The target was a DUF1330 domain-containing protein from Cyanophyceae: MSTIMITVGNLAENGAESLERYAQGVIPLLEQAGVKILGRYQGIEALVGEHPFDLVAVMEFPSLEAMKQFLASDAYGAMIPDRERAFKYLRTFACNTL

The starting design was a 92-residue minibinder: SEETALDILFLYAVYAVVAARRVAAGREARLPDPERVQSLIERYVSDSPRRKADLRRIYESALAYLDESGRDSPAARELRRNIERILAALEQ

Here is the predicted structure of the unmutated complex.
Amino acid sequence: MSTIMITVGNLAENGAESLERYAQGVIPLLEQAGVKILGRYQGIEALVGEHPFDLVAVMEFPSLEAMKQFLASDAYGAMIPDRERAFKYLRTFACNTL
Amino acid sequence: SEETALDILFLYAVYAVVAARRVAAGREARLPDPERVQSLIERYVSDSPRRKADLRRIYESALAYLDESGRDSPAARELRRNIERILAALEQ
Repeated sequence: MSTIMITVGNLAENGAESLERYAQGVIPLLEQAGVKILGRYQGIEALVGEHPFDLVAVMEFPSLEAMKQFLASDAYGAMIPDRERAFKYLRTFACNTL
Repeated sequence: SEETALDILFLYAVYAVVAARRVAAGREARLPDPERVQSLIERYVSDSPRRKADLRRIYESALAYLDESGRDSPAARELRRNIERILAALEQ
């Protein structure tokens, strides 16, 4: 049963080099995990609530188990320092399709 | 890889919109390494009208934020110049 990951985030002001390293490290790992990128969206503005996001990504993992294993992996863990420098705010959600 | 480079280009384009919003609000911001962005466009985007159009739309959005603000600071002029350089690369 496939599982949807929704990620929302705000970019750090001086995080561009870390962002590039994070993407270079993470994208091949996503491919290896069988992840399909369903959508990438540039945030425009907040319509309800006060927190705008700079980007939104929607990805499909083969399962919730695969998603948790990916996030817990040593390979992904090595990218967390760059993630923390690249994003001043980041939230990732596991979702079912209804 | 090609897929990785395209995702990096997307992230840099989002960064440009963020910078434009900050400068439009009177804050300091600029594009990180516009020459690297041009290089990646030349290597991975030049043969794809669809990829060019997708990236162009985001950079044009960034210009729109600057234009609507009416701000004419050194940061705004530098950011506009660099965004226009990238848009020119996308038209090749």

The site combined a helical surface of the target, running from Ala16 to Glu31, with strand residues including Leu11, Arg40, Gln42 and Asp54, and loops carrying Glu13, Gly43 and Ile44. The binder laid its first helix across this surface. None of the designs was made or assayed, and all structures and effects on binding are predictions. Each trial was built on, and compared with, the best design up to that point, called the incumbent.

The first trial combined D7T and R22Q. Binder Asp7 had lain against target Ile27 and formed a salt bridge with Arg40, while binder Arg22 had paired with target Glu13 and hydrogen-bonded to the Leu11 backbone, close to the like-charged Lys88. Predicted binding was stronger, and both mutations were carried forward. Thr7 stayed on Ile27, Gln22 hydrogen-bonded to Glu13, and binder Glu3 took over the bridge to Arg40. Threonine may suit a hydrophobic neighbor better, and glutamine may have relieved repulsion, but their effects were not separated.

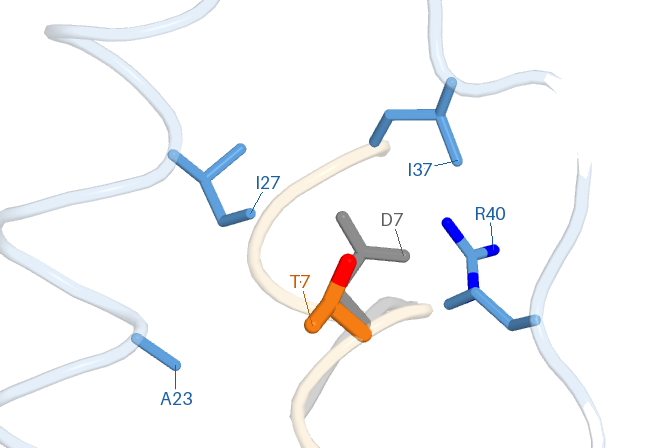
D7T beside target Ile27 and Arg40, with the old side chain gray, the new one orange and target residues blue. The close-ups each come from a single predicted structure, whose polar contacts are dashed; the discussion ignores those that don't recur across predictions.

Trial 2 introduced Y12R and R21Q. Binder Tyr12 had hydrogen-bonded to target Glu20, and binder Arg21 had formed a salt bridge with target Asp54. Predicted binding was about the same, so the incumbent stood. Arg12 paired with Glu20, whereas Gln21 found no steady partner; one salt bridge may have compensated for the other.

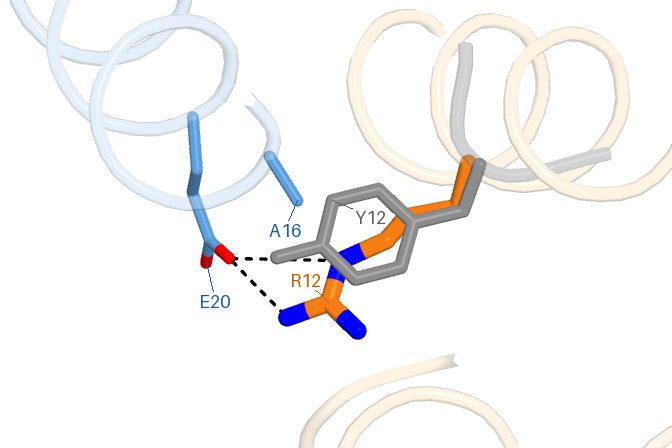
Y12R with target Ala16 and Glu20.

In trial 3, R21E reversed the charge of the binder residue paired with target Asp54. The variant was predicted to bind more weakly and was discarded. Glu21 made no lasting contact with the target. Beyond losing the bridge, it probably suffered from placing one carboxylate near another.

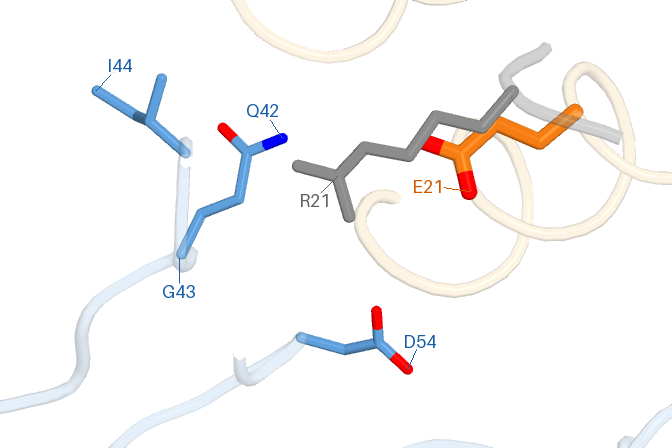
R21E with target Gln42, Ile44 and Asp54.

Trial 4 paired E3A with Y15E. Binder Glu3 had touched target Ile27 and Ile37 and bridged to Arg40. Binder Tyr15 had covered target Leu11, Ala16 and Leu19 and hydrogen-bonded to the nearby backbone. Predicted binding became far weaker, and neither mutation was kept. No reliable pose emerged. Putting a carboxylate on a hydrophobic patch was a plausible cause, although losing Glu3 could also have mattered.

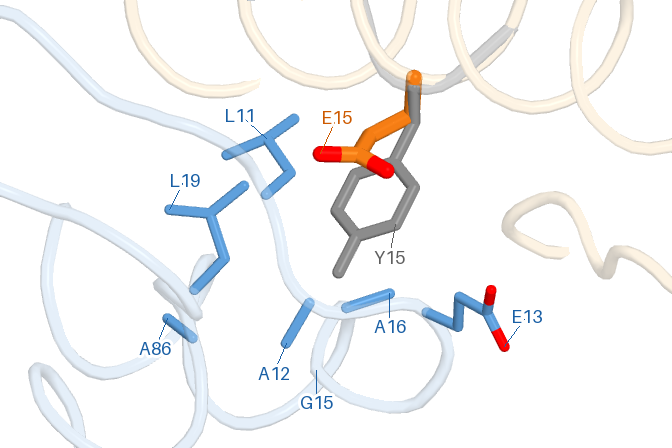
Y15E near target Leu11, Ala16 and Leu19, with the variant overlaid on the earlier pose.

T4F and F10I followed in trial 5. Binder Thr4 had rested on target Gln24 and Ile27, and binder Phe10 on target Arg40 and Tyr41. The pair weakened predicted binding and was rejected. Phe4 reached Ile27, Leu30, Glu31 and Ile37, while Ile10 retained only Arg40, and binder Glu3 lost its contact with Ile37. The bulky new ring may have disturbed the fit at this end of the helix, but neither mutation could be blamed individually.

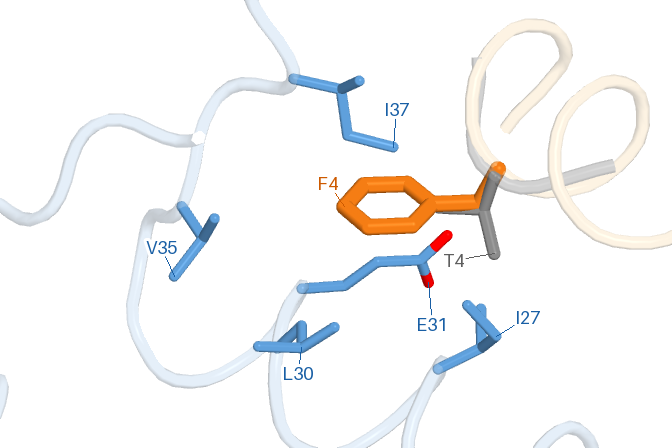
T4F with target Ile27, Leu30, Glu31 and Ile37, the old binder overlaid on the new pose.

Trial 6 made Y15L, at the binder tyrosine covering the target's Leu11 patch, together with R36Y, at a second-helix arginine that had bridged to target Glu20. There was little change in predicted binding, and the incumbent remained. Leu15 preserved the contacts with Leu11, Ala16 and Leu19 without the backbone hydrogen bonds, and Tyr36 hydrogen-bonded to Glu20. Either both mutations were neutral or their effects cancelled.

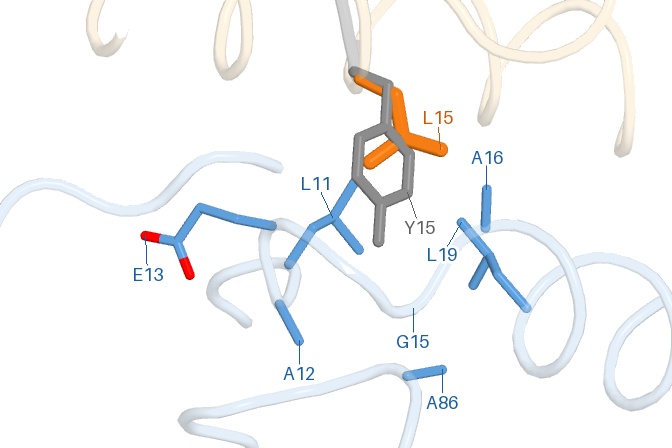
Y15L with target Leu11, Ala16 and Leu19.

In trial 7, E3D shortened the binder side chain that reached target Arg40, and Y15K replaced the ring lying over target Leu11, Ala16 and Leu19. Predicted binding held level, and the variant was set aside. Asp3 lost the bridge and sat near the like-charged target Glu31, but binder Thr7 gained a hydrogen bond to Arg40. Lys15 touched Leu11 and Ala16 and bonded to the backbone of Ala12 and Asn14. Lysine's long aliphatic stem could presumably cover the patch while its charge reached polar groups at the edge.

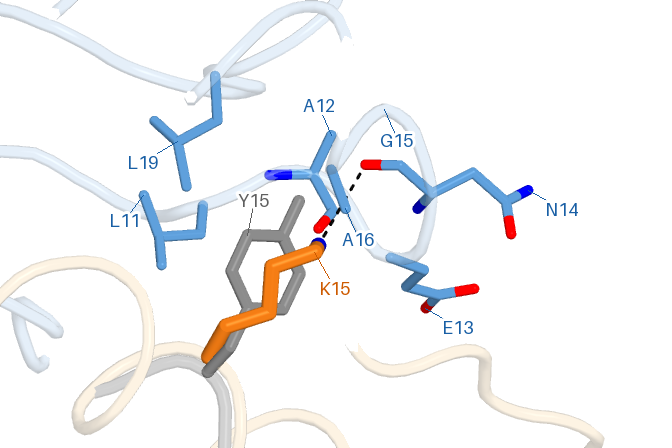
Y15K with target Leu11, Ala12, Asn14 and Ala16.

Trial 8 tested Q22M, where the binder's glutamine had touched and hydrogen-bonded to target Glu13. With predicted binding essentially unchanged, glutamine was retained. Met22 still lay against Glu13 without the hydrogen bond, suggesting that this bond contributed little.

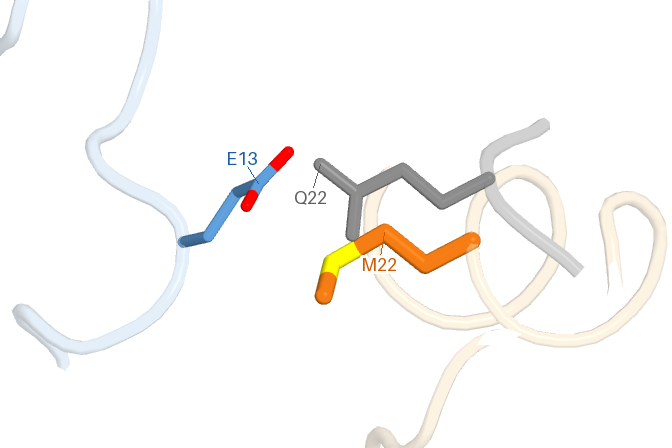
Q22M with target Glu13.

I8V, in trial 9, trimmed a binder isoleucine that had leaned on target Glu20. It made no clear difference to predicted binding and was not adopted. Val8 kept the same contact, so the extra methylene of isoleucine appeared dispensable.

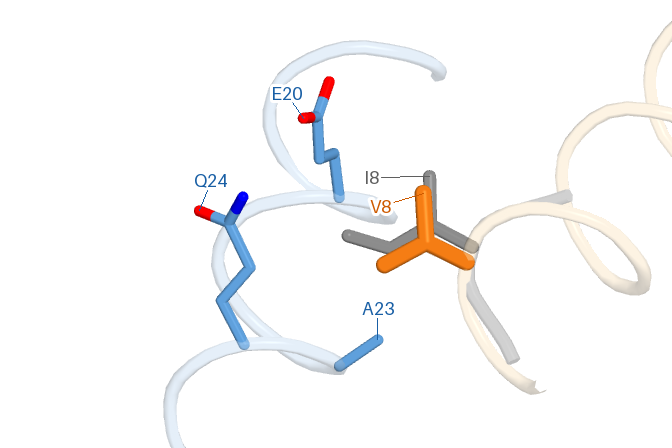
I8V with target Glu20, Ala23 and Gln24.

Trial 10 introduced T4R at the binder threonine resting on target Gln24 and Ile27. Predicted binding was neither stronger nor weaker, and the incumbent stayed. Arg4 extended over Ile27, Pro28 and Glu31 but formed no salt bridge, which may explain why the added charge brought no benefit.

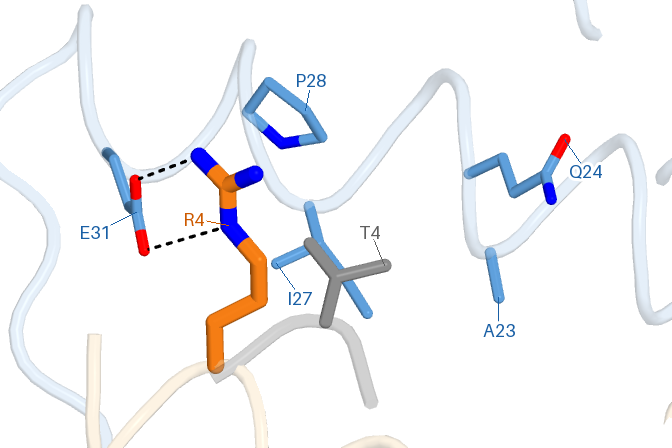
T4R with target Gln24, Ile27, Pro28 and Glu31.

Trial 11 combined V17E and R21I. Binder Val17 had touched target Gln42, and Arg21 was the binder's partner for target Asp54. The prediction was for far weaker binding, and the pair was dropped. The binder could not be placed with confidence, so the explanation was tentative: removing a positive charge and adding a negative one probably made this stretch of helix a poor match for the surface around Asp54.

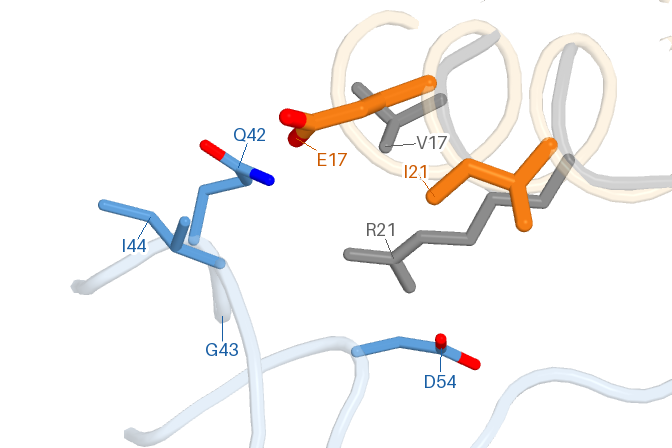
R21I and V17E near target Gln42 and Asp54, with the variant overlaid on the earlier pose.

Trial 12 made Y15L alone, replacing the binder tyrosine that had covered target Leu11, Ala16 and Leu19 and bonded to the adjoining backbone. Predicted binding strengthened, and this variant became the incumbent. Leu15 held the same hydrophobic patch, while binder Thr7 gained a hydrogen bond to target Arg40 and binder Tyr65 one to the backbone of target Ile44. The smaller side chain may have let the binder settle more closely. By comparison, R36Y appeared to have cancelled this gain in trial 6.

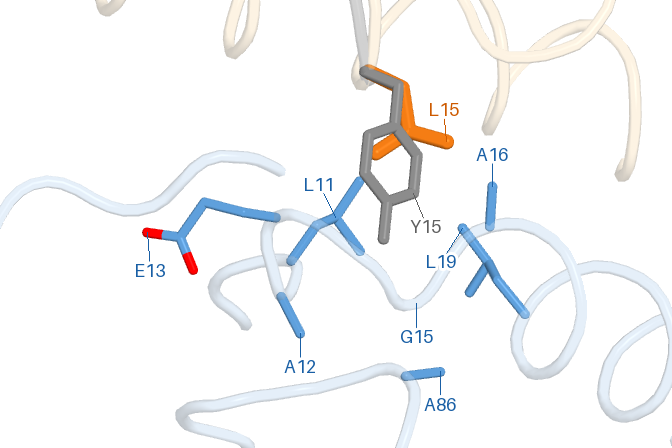
Y15L alone, with target Leu11, Ala16 and Leu19.

In trial 13, T7D restored the original aspartate where binder Thr7 had contacted target Ile27 and hydrogen-bonded to Arg40. Far weaker binding was predicted, and threonine stayed. No dependable pose was found. A carboxylate beside Ile27 may have been costly to shield from water, consistent with T7 having helped in the first trial. The starting design had nevertheless accommodated Asp7, so the size of the penalty seemed to depend on the other mutations.

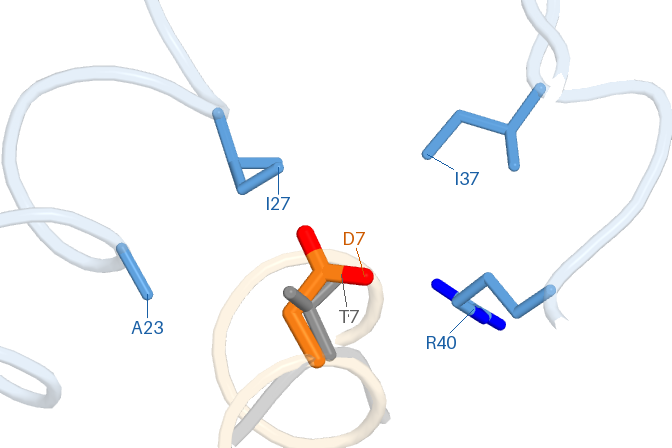
T7D near target Ile27 and Arg40, with the variant overlaid on the earlier pose.

Trial 14 introduced L11N at the binder leucine that had lain against target Leu19. Predicted binding was stronger, and the mutation was kept. Asn11 still touched Leu19; binder Thr7 and Val14 gained contacts with target Ala23 and Leu55, respectively, while binder Phe10 came away from target Arg40, Tyr41 and Leu55. The helix may have shifted slightly, but the contacts did not explain why a polar residue was preferred.

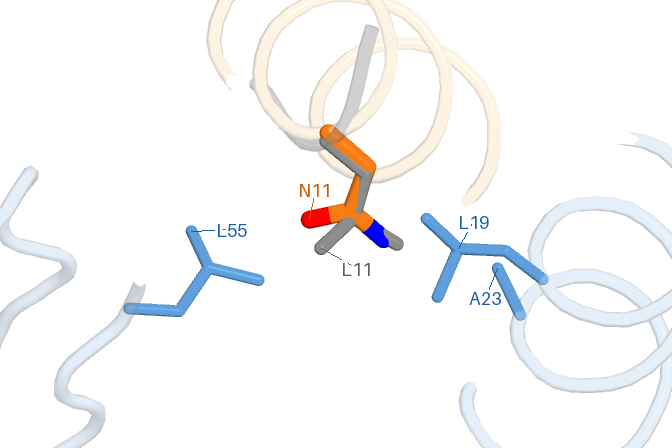
L11N with target Leu19, Ala23 and Leu55.

Trial 15 paired F10G with R30E. Binder Phe10 by then had no steady contact with the target, and binder Arg30, in a loop, only grazed target Glu13. Together they gave stronger predicted binding and a new incumbent. Gly10 just brushed target Arg40, and Glu30 made no stable contact. New hydrogen bonds joined binder Asn11 to Arg40, binder Tyr12 to target Glu20, and binder Arg21 to the backbone of target Gly43, while binder Glu3 lost its bridge to Arg40. Removing the ring may have given Arg40 room to reach Asn11, although neither mutation was tested alone.

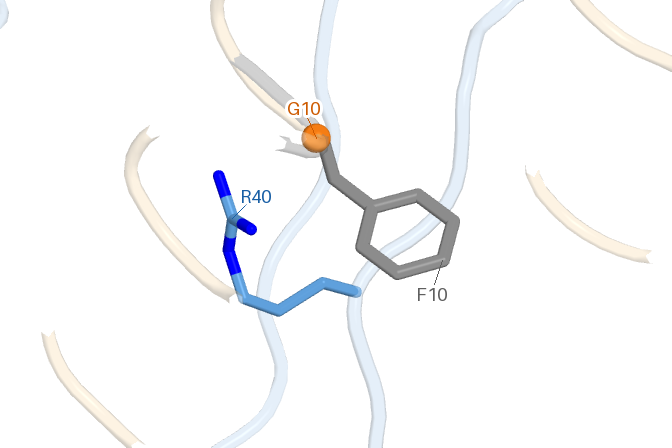
F10G with target Arg40.

Trial 16 combined L15E and R21L. Binder Leu15 had covered target Leu11, Ala16 and Leu19, and binder Arg21 had bridged to target Asp54 and bonded to the backbone of Gly43 and Ile44. Predicted binding was much weaker, and the incumbent was retained. No credible pose was obtained. A charge on the hydrophobic patch and a hydrocarbon facing Asp54 were both likely mismatches, and either could have dominated.

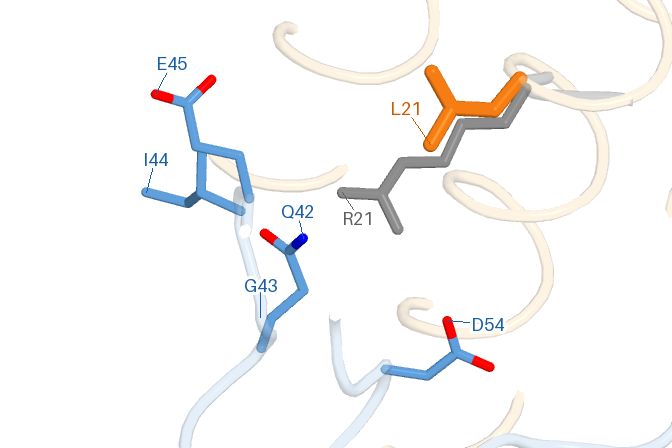
R21L near target Gly43, Ile44 and Asp54, with the variant overlaid on the earlier pose.

The best design overall came from trial 15 and carried D7T, F10G, L11N, Y15L, R22Q and R30E. It had a confidently modelled interface and far stronger predicted binding than the start. Its sequence was: SEETALTILGNYAVLAVVAARQVAAGREAELPDPERVQSLIERYVSDSPRRKADLRRIYESALAYLDESGRDSPAARELRRNIERILAALEQ

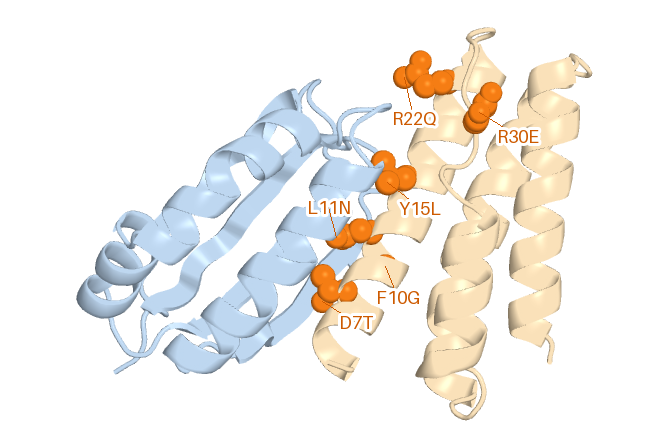
The final complex, with the target pale blue, the binder pale orange and side chains differing from the start as orange spheres.

The predictions favored an interface carried mainly by the binder's first helix. At binder position 15 they favored leucine on target Leu11, Ala16 and Leu19, with Val14 alongside touching target Leu11, Gln42 and Asp54. Position 7 suited a small, uncharged threonine against target Ile27, and position 11 an asparagine between target Leu19 and Arg40, with glycine at position 10 possibly making room. Arginine was the best-supported choice at position 21, facing target Asp54 and the adjoining loop backbone, and at position 36, facing target Glu20. Positions 8 and 22 tolerated the alternatives tried, and position 4 accepted arginine without gain.

The main thing to avoid was an acidic side chain in the wrong place. Aspartate at binder position 7 and glutamate at 21 each weakened predicted binding alone. Glutamate at 15 or 17 and aliphatic residues at 21 appeared only in paired mutations, all predicted to bind far more weakly. Overall, the predictions favored modestly sized, uncharged side chains over the target's hydrophobic patches and arginines facing Asp54 and Glu20.